Student: The target is protein GrpE from Candidatus Uhrbacteria: MDDHQQDEEQLVDDNNSVGSEVDDNEVANVTDQNLDYKDSYLRVVADYDNLKKETVRLRGEYARYAATEMIREFLPVYDNLKKALEHAPTSSDCTKWTEGIGLIVDQCGKVLTAAGVQVIDEVDILFDPSVHEALMREKHDSARTDTVIKIVEPGYRLHDRVLRPAKVIVAE

The starting binder is: SDEERLERFAERMRDQAEELMADVDEMIERLAGDEDGEEFLALVREIRRQLRPLLDFIAEVLRRARRR

Structure prediction before any mutation:
Amino acid sequence: MDDHQQDEEQLVDDNNSVGSEVDDNEVANVTDQNLDYKDSYLRVVADYDNLKKETVRLRGEYARYAATEMIREFLPVYDNLKKALEHAPTSSDCTKWTEGIGLIVDQCGKVLTAAGVQVIDEVDILFDPSVHEALMREKHDSARTDTVIKIVEPGYRLHDRVLRPAKVIVAE
Amino acid sequence: SDEERLERFAERMRDQAEELMADVDEMIERLAGDEDGEEFLALVREIRRQLRPLLDFIAEVLRRARRR
Repeated sequence: MDDHQQDEEQLVDDNNSVGSEVDDNEVANVTDQNLDYKDSYLRVVADYDNLKKETVRLRGEYARYAATEMIREFLPVYDNLKKALEHAPTSSDCTKWTEGIGLIVDQCGKVLTAAGVQVIDEVDILFDPSVHEALMREKHDSARTDTVIKIVEPGYRLHDRVLRPAKVIVAE
Repeated sequence: SDEERLERFAERMRDQAEELMADVDEMIERLAGDEDGEEFLALVREIRRQLRPLLDFIAEVLRRARRR
């Protein structure tokens, strides 16, 4: 409880004085105490409101962080699913599994797109370190220096945030 | 709200990951010992390895969202 009084201040007001004029001094003292309690009450209410606002803000930050982290943890799974479909055996024993996995890949792609995830997989553009990670440089007869010539691993972004850069090979 | 969108997204991700885990387990069992699919099976095993921590994280997200 913050009472003014401050140090007691006295300022003016100092102190512990006891009024002899009963009505004026006692009314003033009671009024000062009521103002002190009201001021302390208003401060507590303001502090509670600030705590509530901060709690709401932190919950929103957690929700965005958690969604981002689920996407980040899923992206290697998604990439390996697509690689597995490319290497699937052609035997009839695998056809049902391959078709099922293909449907799951398609649904996961739709979920990512609906959440706002965009792939970073364009070639023949200049290397951009904000969205690309160069794994190596290779000579290329027809590409200009610093051009992305191959996507080794696609990148992903959520709106303006890069979740994972694309891993690329850049022309020397 | 952000929290309600997170819960629905987490539920969809959990459902997809659980269905995938079941398919992965079936494929590993079916192809165990088949040398012709060795690279494919290595990728499938890696997918399974990655799914466990993802499912654990999703479960934690859902527990927090349901407590509020």

Tutor: All structures and binding effects here are computed, not measured.

Student: The first trial is Ile47Met, in the binder's second helix, where isoleucine rests against target Asn80 and Leu81. What happens?

Tutor: It ranks far worse than the start, and no reliable binding pose emerges. Methionine is also hydrophobic, so the site may need the compact, branched shape of isoleucine.

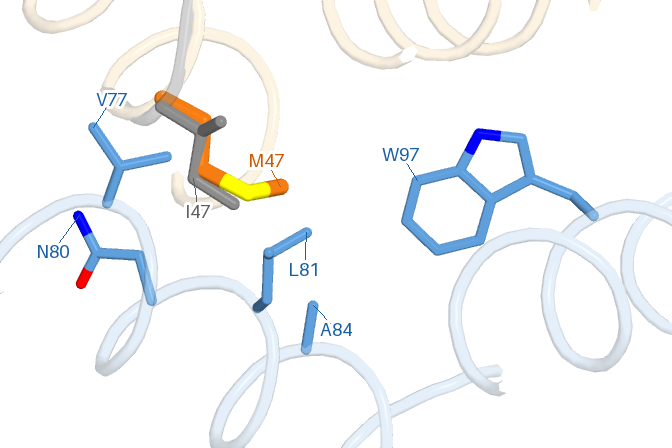
Ile47Met near target Asn80 and Leu81, with the old side chain gray, the new one orange and target residues blue. Dashes in these pictures mark polar contacts in a single prediction; a bond that most other predictions lack is treated as absent in the text.

Student: One turn earlier, Leu43 touches target Ala84 and His87. How does Leu43Ile fare?

Tutor: It is expected to enhance affinity and becomes the running best. Isoleucine keeps those neighbors and adds target Asn80 and Lys83, although binder Gln16 eases away from target Cys108. Branching closer to the backbone probably fits this stretch of target helix better.

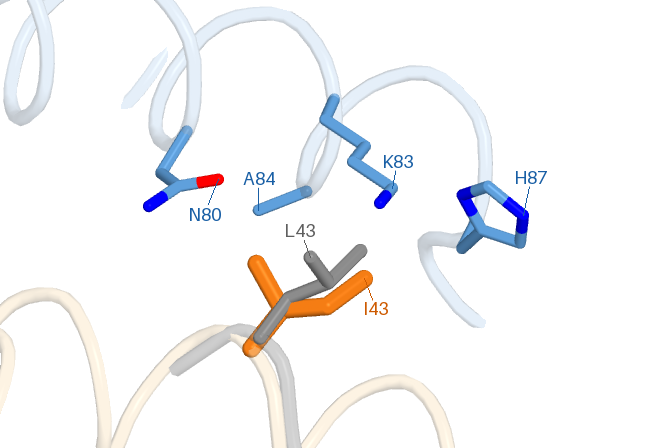
Leu43Ile with target Asn80, Lys83, Ala84 and His87.

Student: Next come Ala10Leu, Gln16Glu and Phe40Glu. In the first helix, Ala10 meets target Met70, and Gln16 grazes target Ile104, Gln107 and Cys108. In the second, Phe40 nestles among target Ala84, His87, Ala88, Pro89 and Trp97.

Tutor: The variant ranks far worse, and the prediction cannot place it with confidence. Putting a charge into the largely nonpolar site of Phe40 is a plausible cause, but the other mutations could contribute.

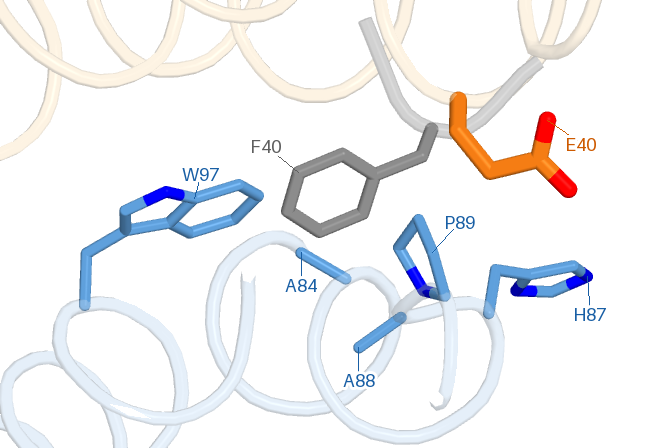
Phe40Glu overlaid on the earlier design's pose, with target Ala84, His87, Ala88, Pro89 and Trp97.

Student: What about Leu20Tyr, Asp23Leu and Arg68Lys? Leu20 contacts target Leu81, Asp23 brushes target Ile101 and Ile104, and the binder's terminal Arg68 lies against the similarly charged target Arg59.

Tutor: Together they are expected to reduce affinity. Tyr20 trades Leu81 for target Phe74, Ile104 and Cys108, Leu23 only skims Ile104, and Lys68 keeps the charge repulsion. Binder Asp2 also loses its salt bridge to target Arg64. Tyrosine may be too bulky here, though this trial cannot single it out.

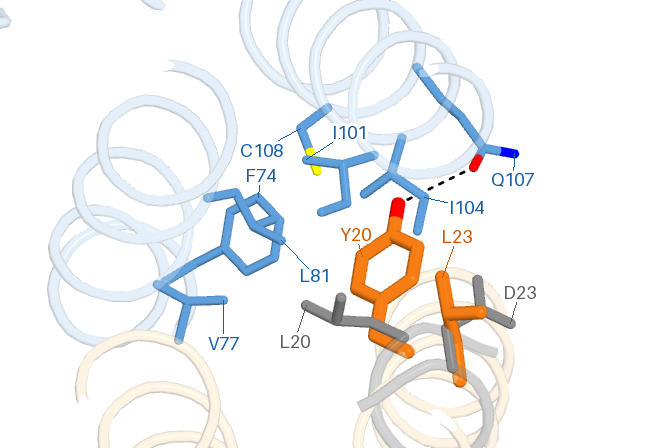
Leu20Tyr and Asp23Leu near target Phe74, Leu81, Ile101, Ile104 and Cys108.

Student: Now take Asp2Glu, Ala10Tyr and Leu51Ala. Asp2 has that salt bridge, Ala10 touches target Met70, and Leu51, in the second helix, covers target Val77.

Tutor: This ranks far worse than the running best. Glu2 keeps the bridge, and Tyr10 contacts target Ala63, Ala66, Ala67 and Met70, hydrogen bonding to the backbone at Ala63 and Ala67. But binder Leu6 loses Ala66 and Ala67, and Ala51 hardly reaches Val77. Crowding by tyrosine, a gap left by alanine, or both could outweigh the new contacts.

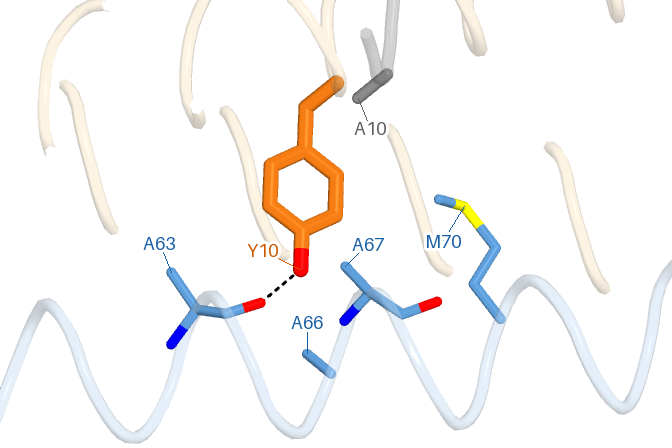
Ala10Tyr with target Ala63, Ala66, Ala67 and Met70.

Student: Met13, in the first helix, leans on target Phe74. What does Met13Ile do?

Tutor: It is expected to reduce affinity sharply. Isoleucine touches target Val111 instead of Phe74, which suggests that methionine's length and flexibility are needed to reach the ring.

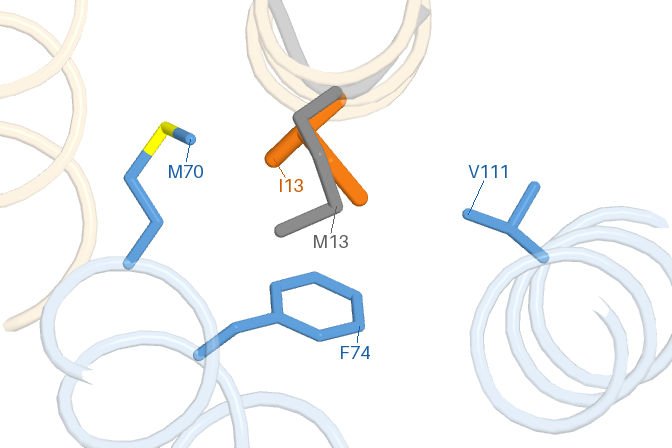
Met13Ile with target Met70, Phe74 and Val111.

Student: And Leu6Met, Gln50Glu and Arg68Asp? Leu6 lies over target Tyr62, Ala63, Ala66 and Ala67. Gln50 touches target Pro76 and hydrogen bonds to target Asn80, while Arg68 sits by target Arg59.

Tutor: The combination ranks worse, and the binder adopts another pose. Met6 now meets target Glu61, Tyr62 and Tyr65, Glu50 lands on target Tyr48, and Asp68 has no lasting partner, despite a charge that should suit Arg59. With the whole binder displaced, the contacts cannot identify the cause.

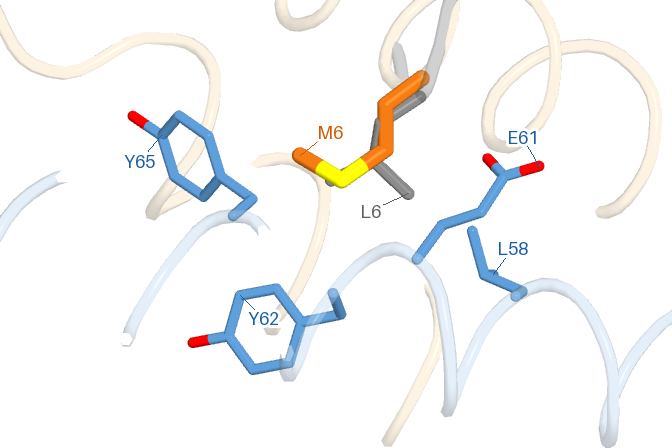
Leu6Met with the old binder superimposed, near target Leu58, Glu61, Tyr62 and Tyr65.

Student: What does Asp2Glu do alone, given the aspartate's salt bridge to target Arg64?

Tutor: The ranking is about the same. Glutamate makes the same bridge, so the earlier drop with this mutation probably came from Ala10Tyr, Leu51Ala or both.

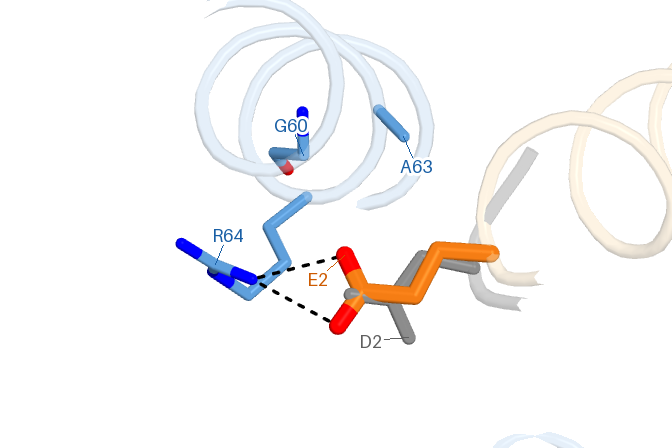
Asp2Glu with target Gly60, Ala63 and Arg64.

Student: Gln16 makes only glancing contact with target Ile104, Gln107 and Cys108. How about Gln16Leu?

Tutor: That ranks better and is carried forward with Ile43 in the running best. Leucine settles against target Cys108 and Val111. This patch is mostly nonpolar, so burying a hydrocarbon there is probably more favorable than burying an amide.

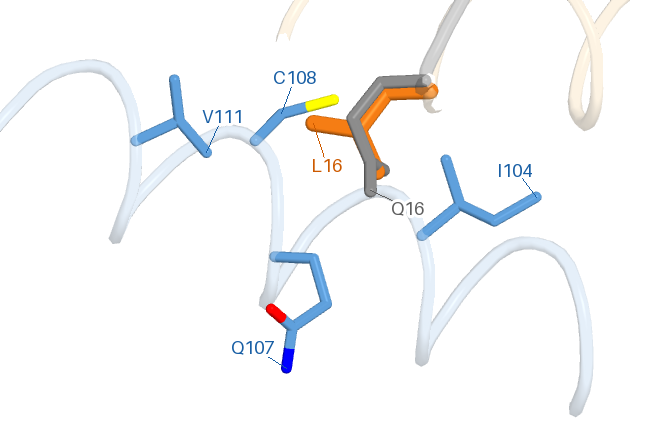
Gln16Leu with target Ile104, Gln107, Cys108 and Val111.

Student: The next trial joins Asp23Lys, Phe57Leu and Arg68Met. Asp23 hydrogen bonds through its backbone to target Trp97. Phe57, in the second helix, contacts target Glu69, Met70 and Glu73, and Arg68 is still near target Arg59.

Tutor: The set is expected to enhance affinity, and all three enter the running best. Lys23 keeps the hydrogen bond and stretches along target Gly100, Ile101 and Ile104. Leu57 keeps the same neighbors, and Met68 lies against target Arg59 and Tyr62 without repulsion. Binder Val61 gains target Ala66, while binder Glu3 loses a salt bridge to Arg59. Added nonpolar contact and charge relief may both help, but no mutation can take the credit alone.

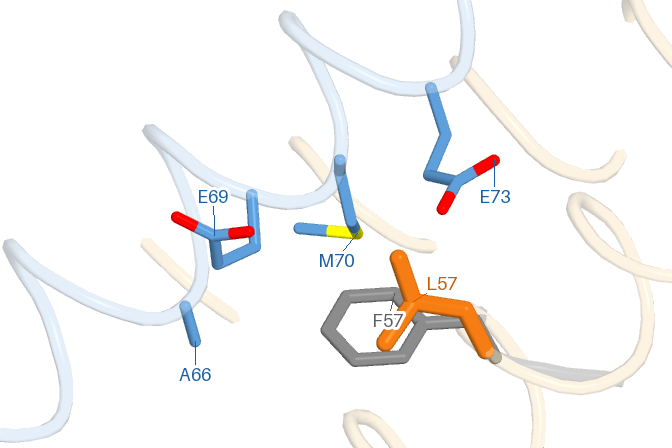
Phe57Leu with target Ala66, Glu69, Met70 and Glu73.

Student: At the end of the first helix, Leu31 just brushes target Cys94. Does Leu31Tyr matter?

Tutor: Predicted affinity is essentially unchanged, and leucine stays. Tyrosine only skims target Ser91, Asp93 and Cys94, so this edge probably buries little of either residue.

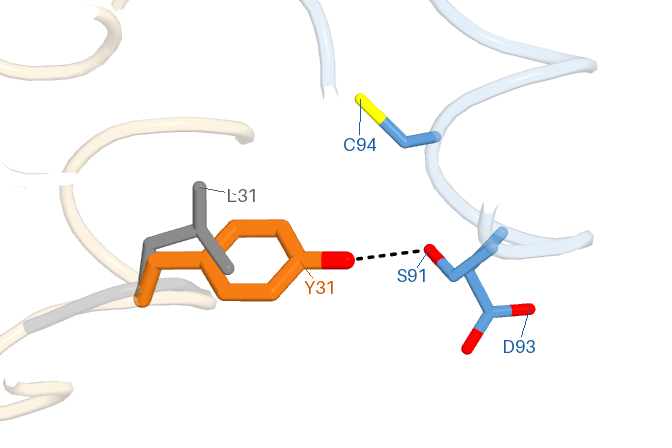
Leu31Tyr with target Ser91, Asp93 and Cys94.

Student: What about Leu57Ile, where leucine touches target Glu69, Met70 and Glu73?

Tutor: It ranks about level and is not kept. Isoleucine retains only Glu73, suggesting that the other contacts from this position contribute little.

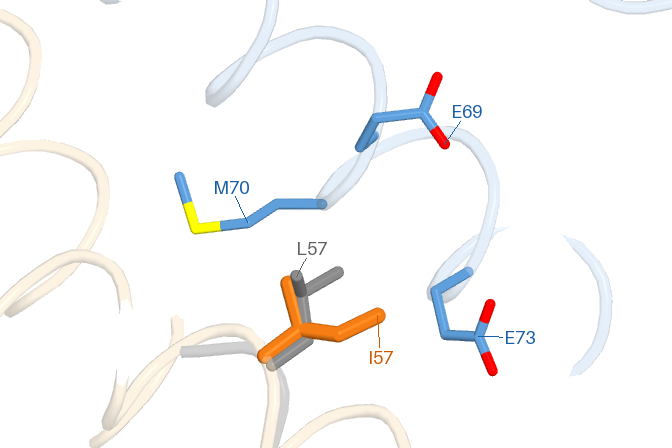
Leu57Ile with target Glu69, Met70 and Glu73.

Student: Early in the second helix, Glu39 touches and hydrogen bonds to target His87. What follows from Glu39Arg?

Tutor: There is no clear change in rank, and glutamate remains. Arginine makes no persistent target contact, so the hydrogen bond seems dispensable, perhaps because water can replace it.

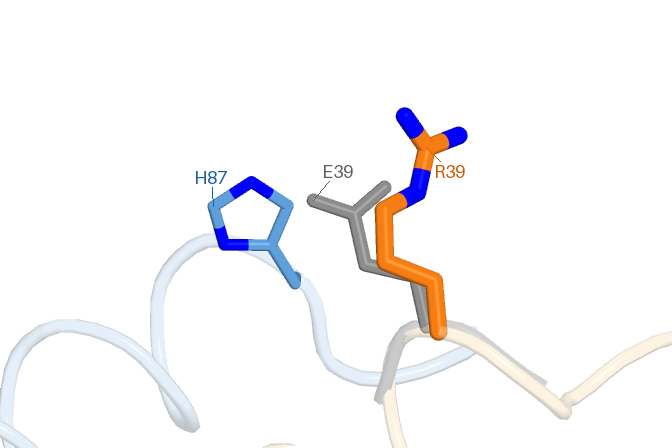
Glu39Arg beside target His87.

Student: Then come Glu39Asp, Phe40Asn and Gln50Phe. Glu39 has that bond, Phe40 fills its site by target Pro89 and Trp97, and Gln50 touches target Pro76 and Val77 while bonding to target Asn80.

Tutor: This is expected to reduce affinity greatly, and no dependable pose is found. Both variants that make position 40 polar lose a credible pose, which points toward the phenylalanine. It is never changed alone, however, and the bulk of Phe50 could also interfere.

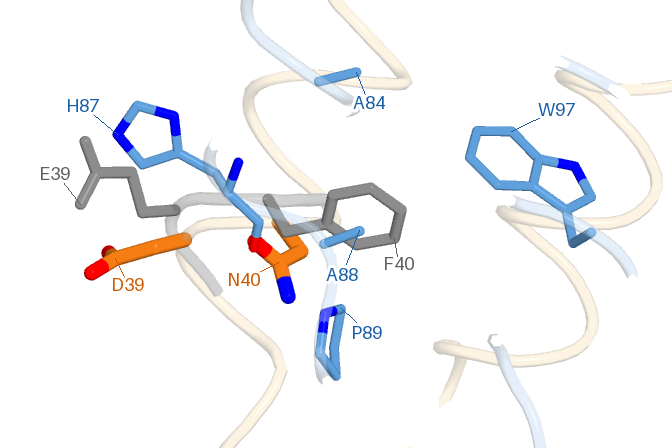
Phe40Asn and Glu39Asp overlaid on the earlier design's pose, near target Ala84, His87, Pro89 and Trp97.

Student: How do Glu3Val, Leu31Tyr and Gln50Asn fare? Glu3 rests against target Arg59, Leu31 grazes target Cys94, and Gln50 bonds to target Asn80.

Tutor: They rank much like the running best, which stands. Val3 still touches Arg59 and Tyr31 meets Cys94 more fully, while Asn50 loses the hydrogen bond and makes only faint contact. These positions seem tolerant, though small effects could cancel.

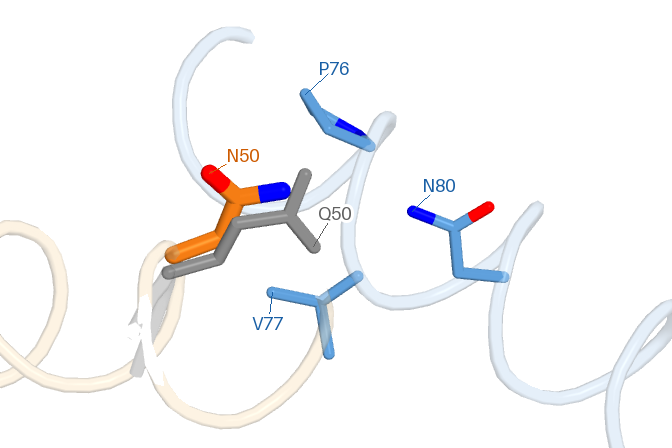
Gln50Asn with target Pro76, Val77 and Asn80.

Student: Asp2Glu comes up again, with Asp2 now touching target Gly60 as well as pairing with target Arg64.

Tutor: Again, predicted affinity holds steady. Glutamate gives up Gly60 but keeps the salt bridge, so either acid appears to serve. Aspartate stays.

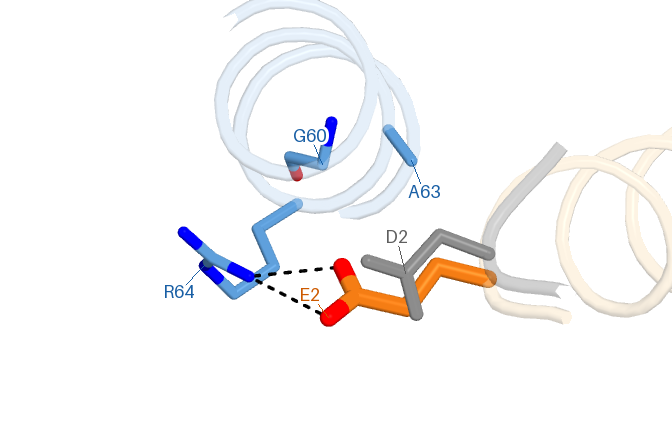
Asp2Glu near target Gly60, Ala63 and Arg64.

Student: What about Glu39His, Arg64His and Met68Phe? Glu39 bonds to target His87, the binder's own Arg64 contacts target Tyr62, and Met68 touches target Arg59 and Tyr62.

Tutor: The rank hardly moves, and none is adopted. His39 touches His87 without the hydrogen bond, His64 keeps Tyr62, and Phe68 keeps only Arg59. These peripheral sites probably accept varied side chains.

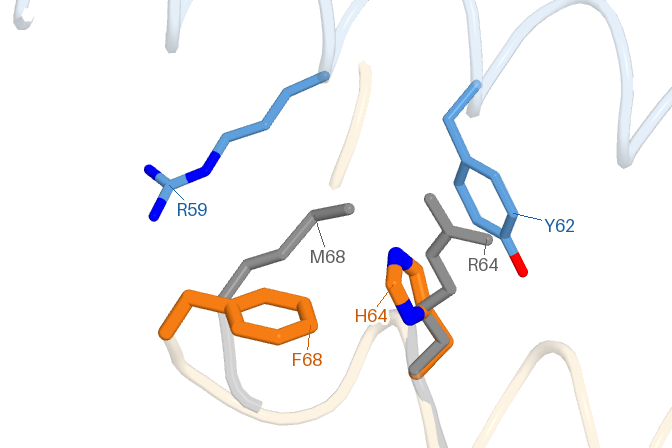
Met68Phe and Arg64His with target Arg59 and Tyr62.

Student: Gln50 still contacts target Pro76, Val77 and Asn80. What does Gln50Asp do?

Tutor: It ranks about the same, so glutamine stays. The shorter aspartate scarcely reaches those residues, while binder Glu3 regains its salt bridge to target Arg59. As with asparagine, losing the hydrogen bond to Asn80 appears to cost little.

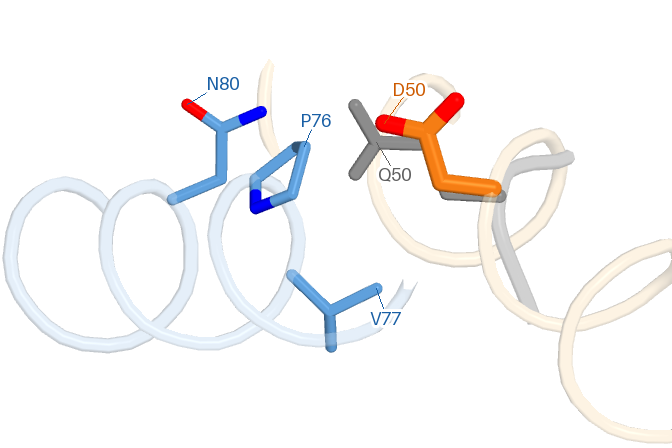
Gln50Asp with target Pro76, Val77 and Asn80.

Student: And Leu6Asn, where leucine covers target Tyr62, Ala63, Ala66 and Ala67?

Tutor: No appreciable change in affinity is expected, and leucine is retained. Asparagine keeps only Ala63, and binder Asp2, Phe9 and Met68 lose target Gly60, Ala67 and Tyr62, respectively. The contacts don't explain why this is tolerated.

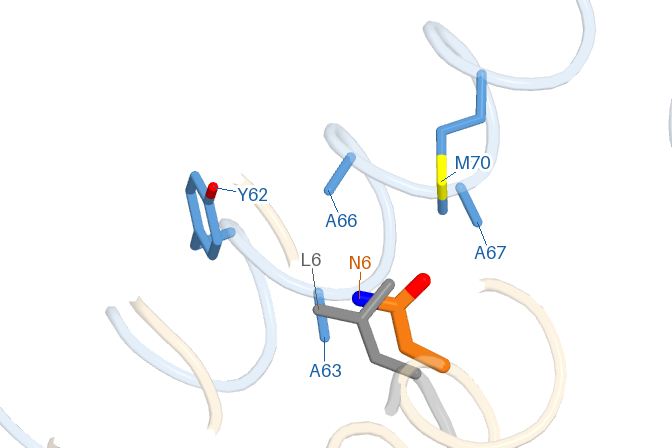
Leu6Asn with target Tyr62, Ala63, Ala66, Ala67 and Met70.

Student: Which design is best overall?

Tutor: The one carrying Gln16Leu, Asp23Lys, Leu43Ile, Phe57Leu and Arg68Met. It ranks far better than the start, with a confidently predicted interface.

Its sequence is: SDEERLERFAERMRDLAEELMAKVDEMIERLAGDEDGEEFLAIVREIRRQLRPLLDLIAEVLRRARRM

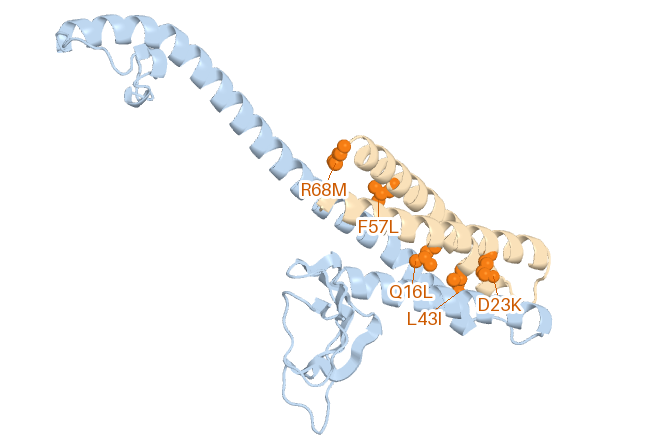
The final complex, with the target pale blue, the binder pale orange and side chains that differ from the start as orange spheres.

Student: So what does this target want from a binder?

Tutor: The predictions favor two helices presenting well-fitted hydrophobic side chains. The clearest evidence comes from single mutations: a long, flexible Met13 for target Phe74, a nonpolar Leu16 for target Cys108 and Val111, and branched Ile43 and Ile47 along the target helix from Asn80 to His87. Even swapping one hydrophobic residue for another matters there.

Combined mutations suggest, less firmly, keeping aromatic Phe40 by target Trp97, small Ala10 by target Met70, and leucines at binder positions 20 and 51. Lys23, Leu57 and Met68 are favored as a group. Binder Phe9, Met27, Leu54 and Ile58 also line the modelled interface but are untested.

Binder positions 2, 3, 6, 31, 39, 50 and 64 accept at least some substitutions, and the side-chain hydrogen bonds from 39 and 50 seem optional. The predictions argue against Ile13 and Met47 and, more tentatively, against a polar residue at 40, bulky residues at 10 or 20, and shrinking Leu51.